Target, a protein-tyrosine-phosphatase from Planctomycetota: MTKRVLFLCTANYYRSRFAEHLFNHLAQNAGLPWHADSRGLNVDGWGDIGAISRFTVDALHQRGIPVNGQHRHPRALTQEDLDQSHLVVAVKEAEHRRLMAEQFPQWTDRVEYWHIHDIDCAVPDDTIPVLEQHVCDLVQRLSAAEHDGPNRHRAAQQGAC

Starting design, a 64-residue minibinder: MNLKGKLSADTLTYLVDKYVKDLGEPPSEIDATPEAVRKYFPDISLENAKRFQKLMEARVRRSQ

Predicted structure:
Amino acid sequence: MTKRVLFLCTANYYRSRFAEHLFNHLAQNAGLPWHADSRGLNVDGWGDIGAISRFTVDALHQRGIPVNGQHRHPRALTQEDLDQSHLVVAVKEAEHRRLMAEQFPQWTDRVEYWHIHDIDCAVPDDTIPVLEQHVCDLVQRLSAAEHDGPNRHRAAQQGAC
Amino acid sequence: MNLKGKLSADTLTYLVDKYVKDLGEPPSEIDATPEAVRKYFPDISLENAKRFQKLMEARVRRSQ
């Protein structure tokens, strides 16, 4: 059974898309039974420039992660998305806790919030490495949890993200 | 869209991608100046324009 993680950022254009694709790449390579999707907490109607940030595509490409074919456009978070997810992660608590409280108050304290300091996290040289480390740590944590289940003594083997 | 309030990182990167697409050619250092950005976004705040400029500098480096 494949479990779902849902990554949230504000517009579902840049940060949550990077987290989604990186997670899926790492999980697939590790044989981890998790799949990522992503949504936005305030998806504006800018609509006509493309489906995904060039900064996201470039960062994934630099890491050898293919982002091929036609990309879906940003999607707003729905209640159904939350109900279908085993884990929900918002990439910056300072921005996203308030948006969750406004739109989905019953979920505000059920979301895992990552913490990016008060520096401007738009700049890829600052944002992408921090976000990458958080995704790598999450994959490692979920891998350990799968191996702590009923049947495995293969100790934690993945630290090298 | 309120360009005077603090924009999210996603909104800023979206606006940068739109600006570069509308240039129709790879951006240069002239396209990254606050003056160029304010012509395209007259209502942008100084703080958001500085953040925009930092992103544009990254895009200009990628074009070179």
């Amino acid at each position: 059974m494949t479990k779902r993680v849902l990554f949230l950022c504000t517009a579902n254009y840049y940060r949550s898309r990077f987290a989604e694709h990186l997670f899926n790449h790492l999980a697939q390579n590790a044989g981890l039974p998790w799949h990522a999707d992503s949504r936005g907490l305030n998806v504006d109607g800018w609509g006509d420039i493309g489906a995904i940030s060039r900064f996201t595509v470039d960062a994934l490409h630099q890491r050898g992660i293919p982002v091929n074919g036609q990309h879906r456009h940003p999607r707003a978070l729905t209640q159904e998305d939350l109900d279908q997810s085993h884990l929900v992660v918002a990439v910056k608590e300072a921005e996203h806790r308030r948006l969750m409280a406004e739109q989905f108050p019953q979920w505000t304290d059920r979301v895992e919030y990552w913490h990016i300091h008060d520096i401007d996290c738009a700049v890829p040289d600052d944002t992408i490495p921090v976000l990458e480390q958080h995704v790598c740590d999450l994959v490692q944590r979920l891998s350990a949890a799968e191996h702590d289940g009923p049947n495995r003594h293969r100790a934690a083997q993945q630290g090298a993200c | 869209m309120n360009l005077k309030g603090k924009l999210s990182a996603d909104t800023l990167t979206y606006l940068v991608d739109k600006y570069v697409k509308d240039l129709g050619e790879p951006p240069s250092e002239i396209d990254a100046t606050p003056e160029a950005v304010r012509k395209y976004f007259p209502d942008i705040s100084l703080e958001n324009a500085k953040r925009f400029q930092k992103l544009m500098e990254a895009r200009v480096r990628r074009s070179q």

The site centers on the target's C9 to R15, the phosphate-binding motif typical of these enzymes. Around it lie the target's W46 to F55 and D120 to D125 stretches, which the binder meets mainly with helices 1 and 3.

The effect of each substitution is inferred from computer modelling, so structures and outcomes alike are computed, not measured. Each design is made from, and compared with, the best one so far, called the template. Substitutions always refer to the binder.

Does N48D confer improved recognition of the target? No; predicted recognition is essentially unaffected. Position 48, in helix 3, makes no stable target contact as asparagine or aspartate, so the added charge seems to have nothing to act on. The starting design remains the template.

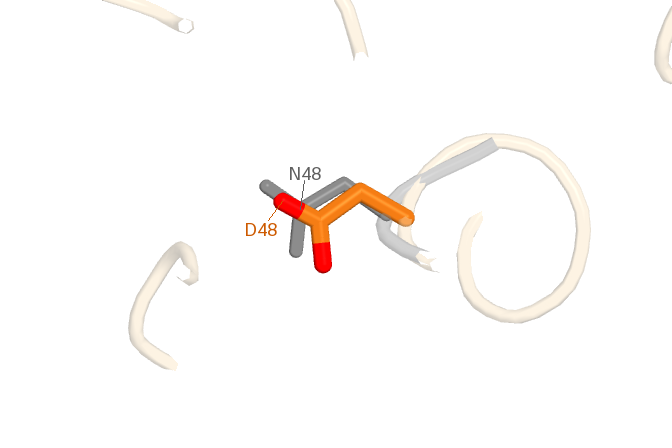
N48D, with no target residue near enough to draw; close-ups show old side chains gray, new ones orange and target residues blue. Each close-up shows one of several predicted models, with close polar atoms joined by dashes; the text goes by what most predictions agree on, which may be fewer bonds.

How does D10Q/T13I look for binding? Poor; predicted binding deteriorates sharply, and no reliable pose emerges. In helix 1 of the template, D10 hydrogen-bonds to the backbone of target T10 and A11 and forms a salt bridge with target R15, while T13 rests against target Y14 and F55. Glutamine removes the charge and isoleucine adds bulk, but their effects cannot be separated here.

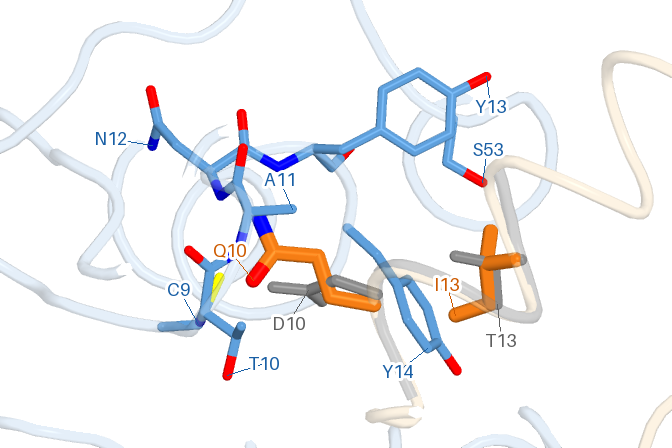
D10Q/T13I overlaid on the template's pose, near target T10, A11, Y13 and Y14.

By your best estimate, does K21Y strengthen, weaken or preserve binding? It roughly preserves it, by this prediction. The helix 1 lysine hydrogen-bonds to the backbone of target D48 and touches target I49; tyrosine keeps only the I49 contact. Elsewhere, binder A9 and R62 gain contacts, while binder R51 loses its salt bridge to target D120. The changes may offset one another, and K21 stays.

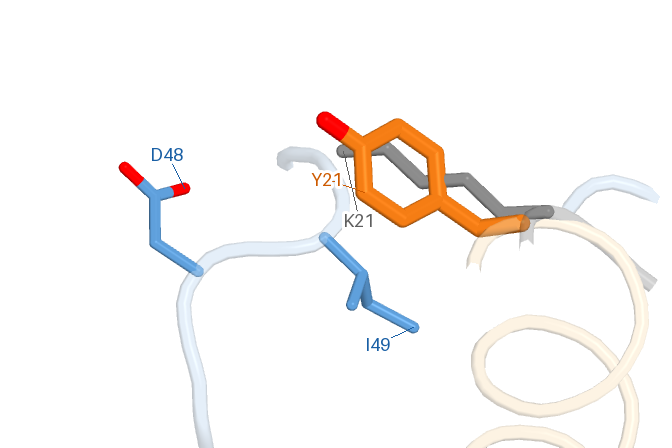
K21Y beside target D48 and I49.

True or false: the D10Y design and the template bind about equally? False; the design is predicted to bind far worse, with no dependable pose. Aspartate probably mimics a phosphate, setting its negative charge against the target's backbone at T10 and A11 and the side chain of R15. A large, neutral ring cannot do the same.

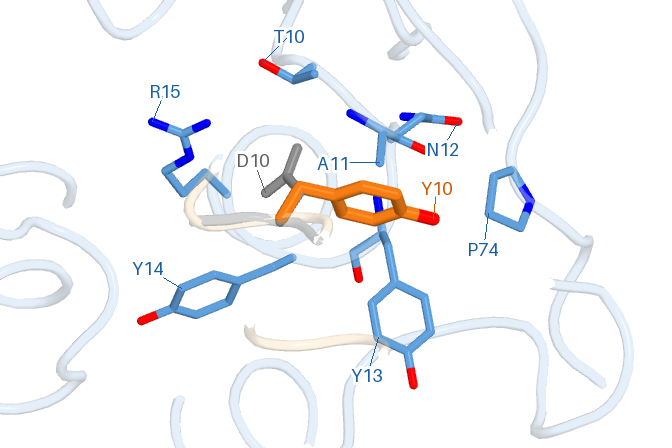
D10Y overlaid on the template's pose, near target T10 to R15.

Is binding lost with R51M? Yes, predicted binding declines, and the pose becomes uncertain. Methionine cannot form the salt bridge that R51, in helix 3, makes with target D120. That is an incomplete explanation, since the K21Y design loses the same bridge at no apparent cost.

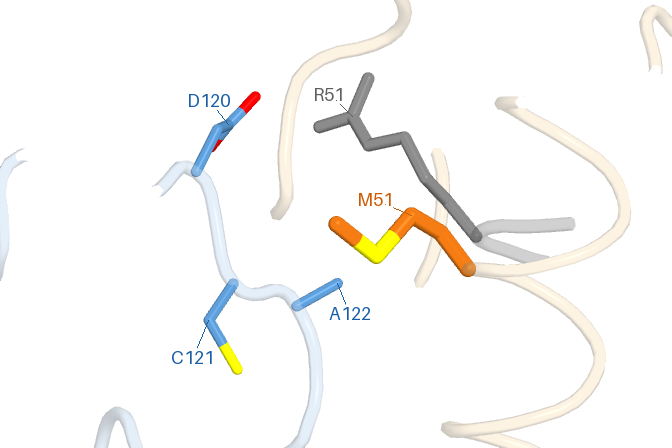
R51M near target D120, C121 and A122.

Would T13S hurt the binder's grip on the target? No, it is predicted to improve it greatly. Threonine lies against target Y14 and F55; serine, one methyl group smaller, lies against target Y13 and Y14 and hydrogen-bonds to target S53, which binder D17 no longer does. Binder D10 also gains a hydrogen bond to the backbone of target R15. The smaller side chain may let helix 1 seat more snugly. This design becomes the template.

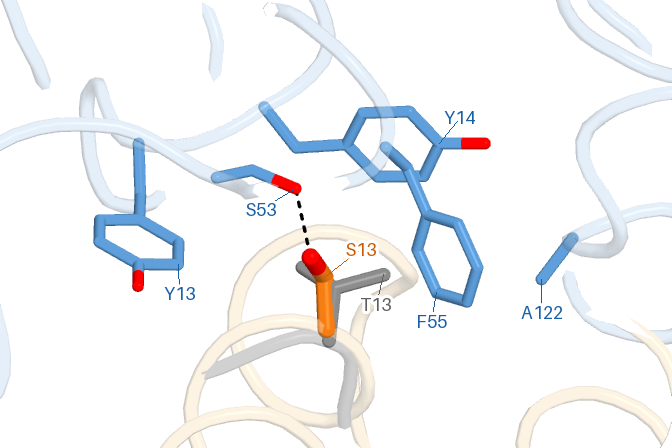
T13S among target Y13, Y14, S53 and F55.

Does K6F/L55N confer improved recognition of the target? No, predicted recognition worsens greatly, and the binder cannot be placed with confidence. K6, in a binder loop, forms a salt bridge with target D118, though it also lies near the like charge of target K92. L55, in helix 3, covers target F55, A122 and V123, a nonpolar patch that should suit asparagine poorly. Either substitution could be responsible.

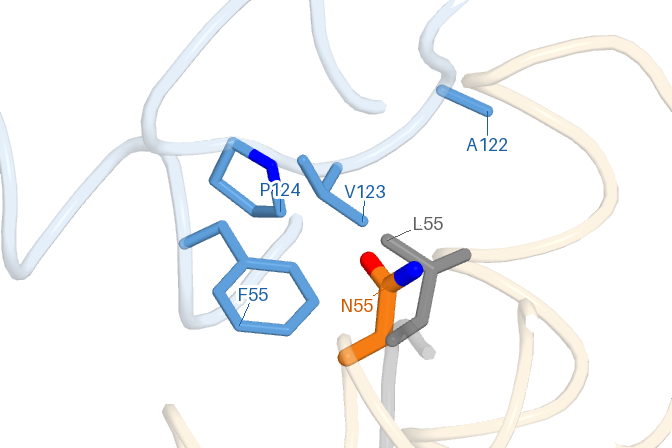
L55N near target F55, A122, V123 and P124.

How does K18R/R51E look for binding? Poor; modelled binding falls steeply. In helix 1, R18 keeps the lysine's contact with target I49 and adds a salt bridge to target D48. E51, however, loses the bridge to target D120, and binder A9 and L55 both part from target A122. Repulsion between E51 and D120 is a plausible cause, though neither substitution is tried alone.

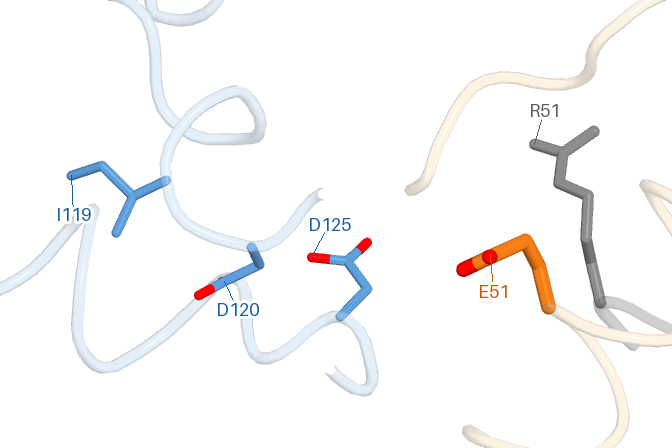
R51E near target I119, D120 and D125.

What is your best estimate: does L23K/R62Q strengthen, weaken or preserve binding? It strengthens it, by this prediction. Position 23, in helix 1, has no lasting target contact before or after. In helix 3, R62 lies against target D58, whereas Q62 lies against target F55, and binder A58 now reaches target P124. Helix 3 may settle more favorably, but the credit belongs to the pair. Both substitutions enter the template.

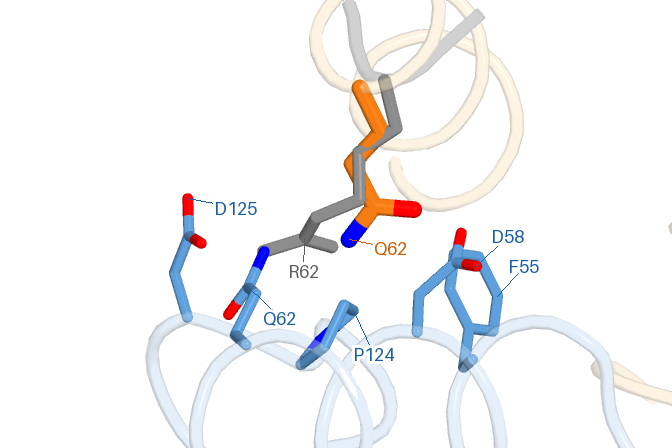
R62Q near target F55, D58 and P124.

True or false: A9F/D17N leaves binding about equal to the template's? False; predicted binding is far worse, and no trustworthy pose is found. In helix 1, A9 nestles against target Y14, R15 and A122, while D17 hydrogen-bonds to target Y13 and the backbone of target R54. The phenyl ring might crowd its neighbors, or the loss of charge might weaken those hydrogen bonds; this design cannot tell us which.

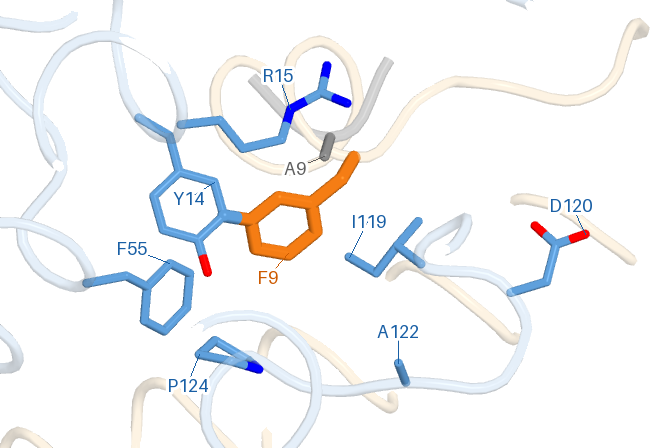
A9F near target Y14, R15 and A122.

Is binding lost with D17I? Yes, predicted binding drops sharply, leaving no convincing pose. Isoleucine's side chain cannot accept hydrogen bonds from target Y13 or the R54 backbone. This single substitution suggests that the spot needs a polar partner.

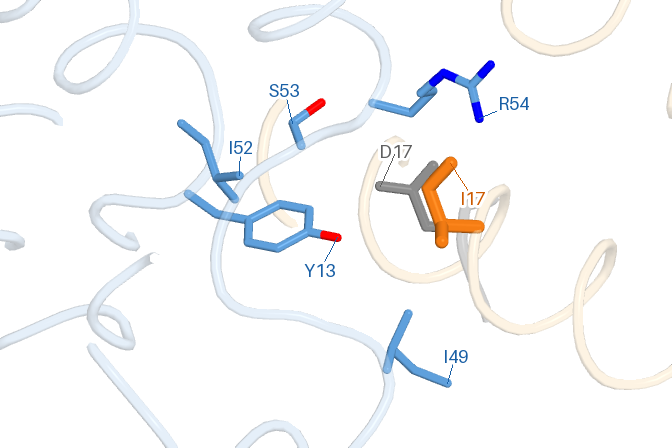
D17I overlaid on the template's pose, near target Y13, S53 and R54.

Would Y14W hurt the binder's grip on the target? No, predicted binding holds steady. In helix 1, tryptophan meets the same target residues as tyrosine: Y13, W46 and I49. The tyrosine's hydrogen bond to the backbone of target W46 disappears, as do contacts from binder M1 and K21. Aromatic packing seems to matter more here than the hydroxyl group. The template keeps tyrosine.

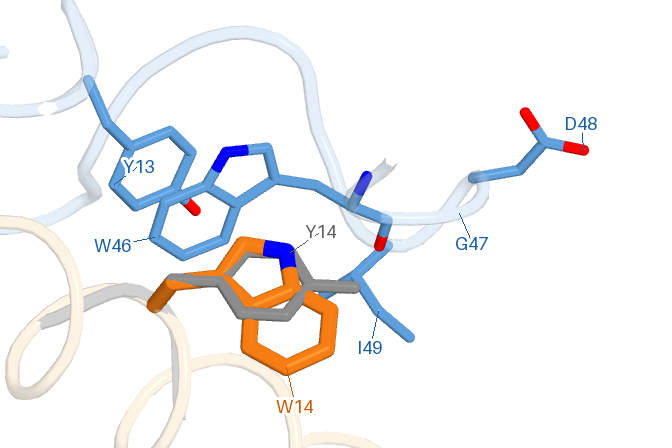
Y14W beside target Y13, W46 and I49.

Does D17A confer improved recognition of the target? No, recognition is predicted to be far worse. Alanine only grazes target Y13 and I49, and the aspartate's hydrogen bonds are gone. Binder D10 also loses its bond to the backbone of target Y14. Since small and large nonpolar side chains both fare badly at position 17, missing polar contacts are a likelier cause than crowding.

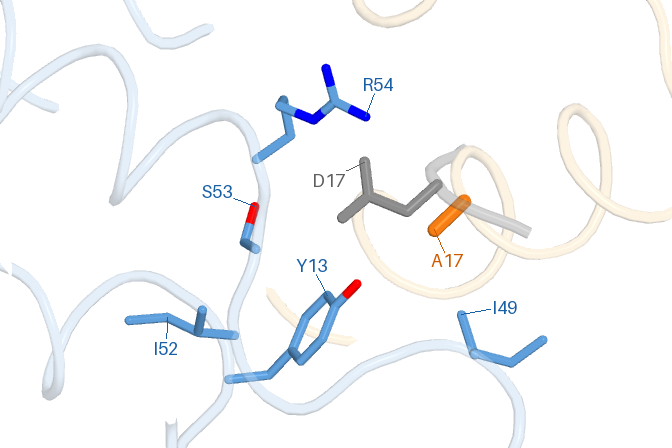
D17A near target Y13, I49 and R54.

How does D10N look for binding? Poor; computed binding deteriorates severely, and the pose is unresolved. In this template, D10 hydrogen-bonds to the target backbone at T10, A11, Y14 and R15 and pairs with the R15 side chain. Asparagine is almost the same size but neutral, which points to the negatively charged carboxylate as the feature this loop needs.

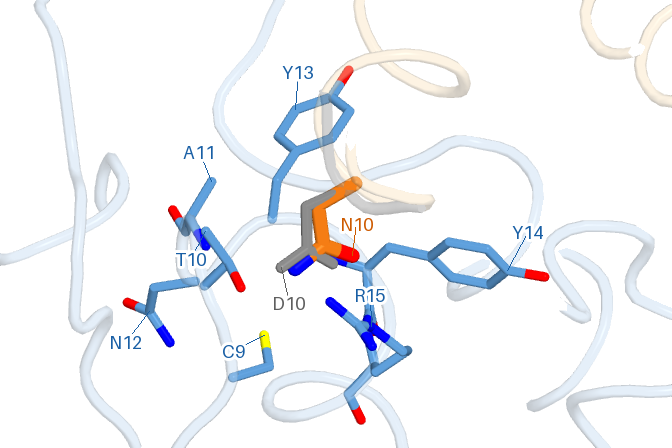
D10N overlaid on the template's pose, near target C9 to R15.

Would you estimate that A9L strengthens, weakens or preserves binding? It preserves it, by this prediction. Leucine touches target Y14, R15 and A122, just as alanine does, although binder L55 slips off target A122 and V123 and binder D10 loses a backbone hydrogen bond. There appears to be room for a larger side chain but no net reward, so A9 stays.

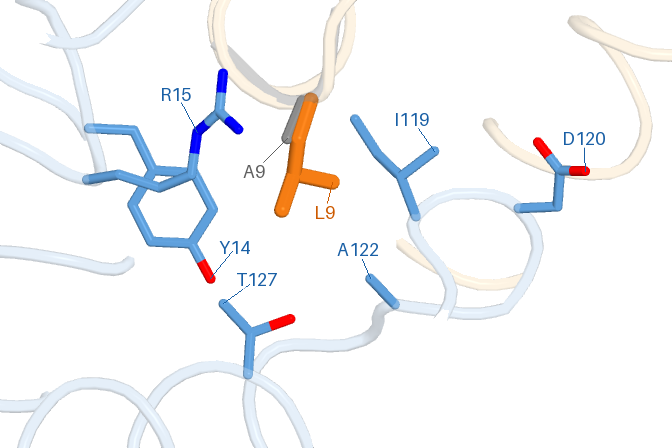
A9L beside target Y14, R15 and A122.

True or false: the S8R design and the template bind about equally? False; the design is expected to bind far worse, and its placement is unreliable. S8, in the loop before helix 1, touches target T10. A long, positive arginine may not fit at the rim of this pocket, or may be repelled by target R15.

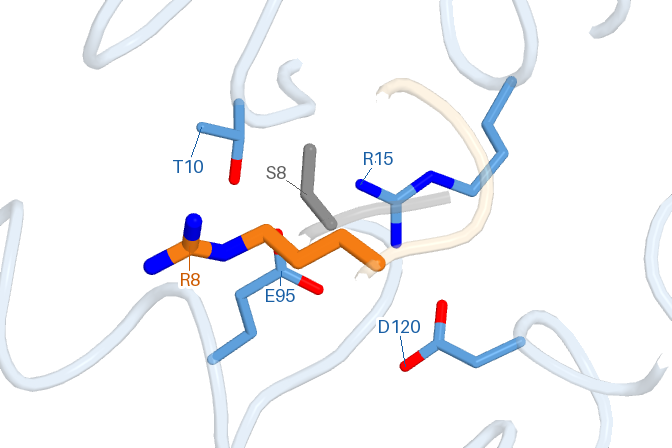
S8R near target T10, R15, E95 and D120.

Is binding lost with L55Y? No, predicted binding improves. Tyrosine keeps the leucine's contacts with target F55, A122 and V123, extends to target P124 and hydrogen-bonds to the backbone of target A122. Binder A9 and A58 give up their contacts with target A122 and P124, respectively. A broad ring with a polar tip seems well matched to a nonpolar patch edged by exposed backbone. This design becomes the template.

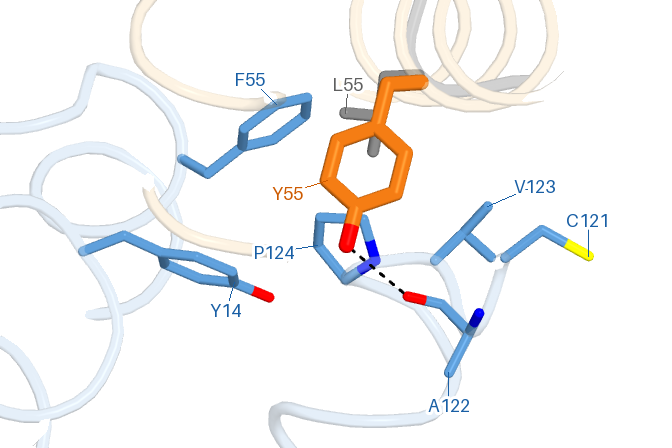
L55Y against target F55, A122, V123 and P124.

Would R51F hurt the binder's grip on the target? No, binding should hold steady in the model. Phenylalanine gives up the salt bridge to target D120 but keeps the arginine's contact with target C121. The bridge therefore looks dispensable in this template, and the contacts do not explain why methionine fares worse in the starting design. R51 is retained.

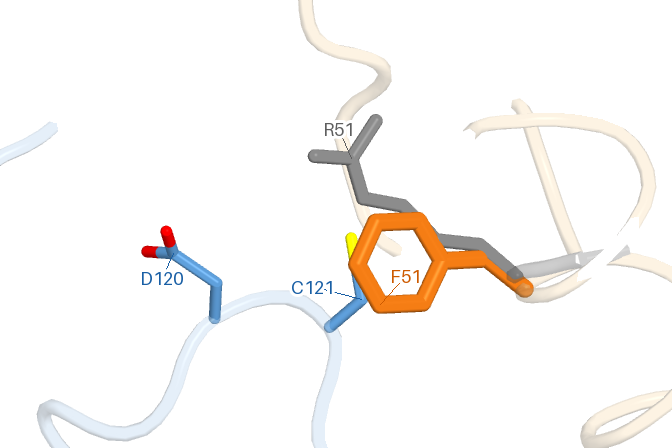
R51F beside target D120 and C121.

Does S13K/L15A confer improved recognition of the target? No, predicted recognition worsens greatly, with no credible pose. S13 is tucked among target Y13, Y14 and F55 and hydrogen-bonds to target S53, probably leaving little room for lysine. L15, also in helix 1, rests on target W46, which alanine may be too short to reach. The two effects cannot be separated, and neither substitution is kept.

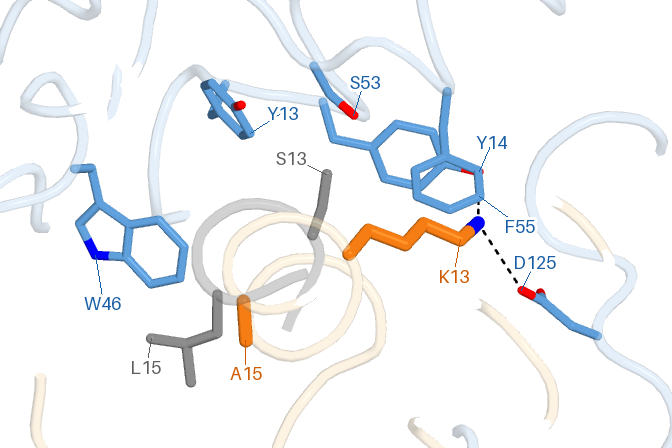
S13K/L15A overlaid with nearby target Y13, Y14, W46, S53 and F55.

The best design overall carries T13S/L23K/L55Y/R62Q. It has a confidently modelled interface and is predicted to bind far better than the starting design.

Its sequence is: MNLKGKLSADTLSYLVDKYVKDKGEPPSEIDATPEAVRKYFPDISLENAKRFQKYMEARVRQSQ

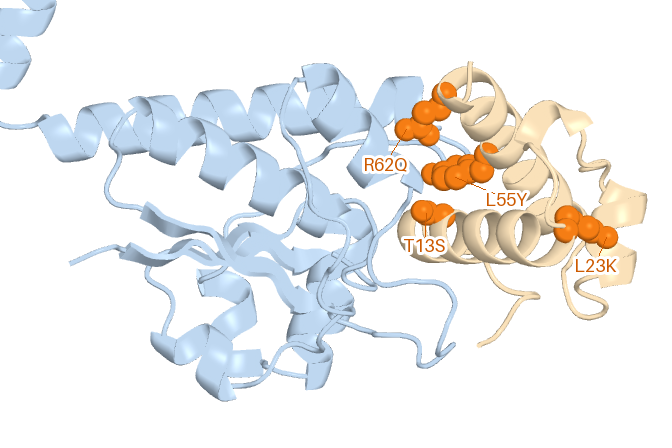
The final complex, with the target pale blue, the binder pale orange and side chains that differ from the start as orange spheres.

The predictions favor a binder anchored by aspartates in helix 1: D10, facing the target's phosphate-binding loop and R15, and D17, facing target Y13 and the R54 backbone. Between them, position 13 does best with a small serine that hydrogen-bonds to target S53. Either tyrosine or tryptophan serves at binder position 14, against target Y13 and I49. In helix 3, tyrosine at position 55 is favored over leucine for covering target F55 and A122 to P124, and Q62 is favored in combination with K23. Binder positions 9, 21 and 48 tolerate the single substitutions tried, while position 51 gives mixed results.

The predictions argue against neutral replacements for binder D10, nonpolar ones for D17 and arginine at position 8. Less firmly, because each is seen only alongside another substitution, they discourage bulk at position 13, glutamate at 51 and asparagine at 55.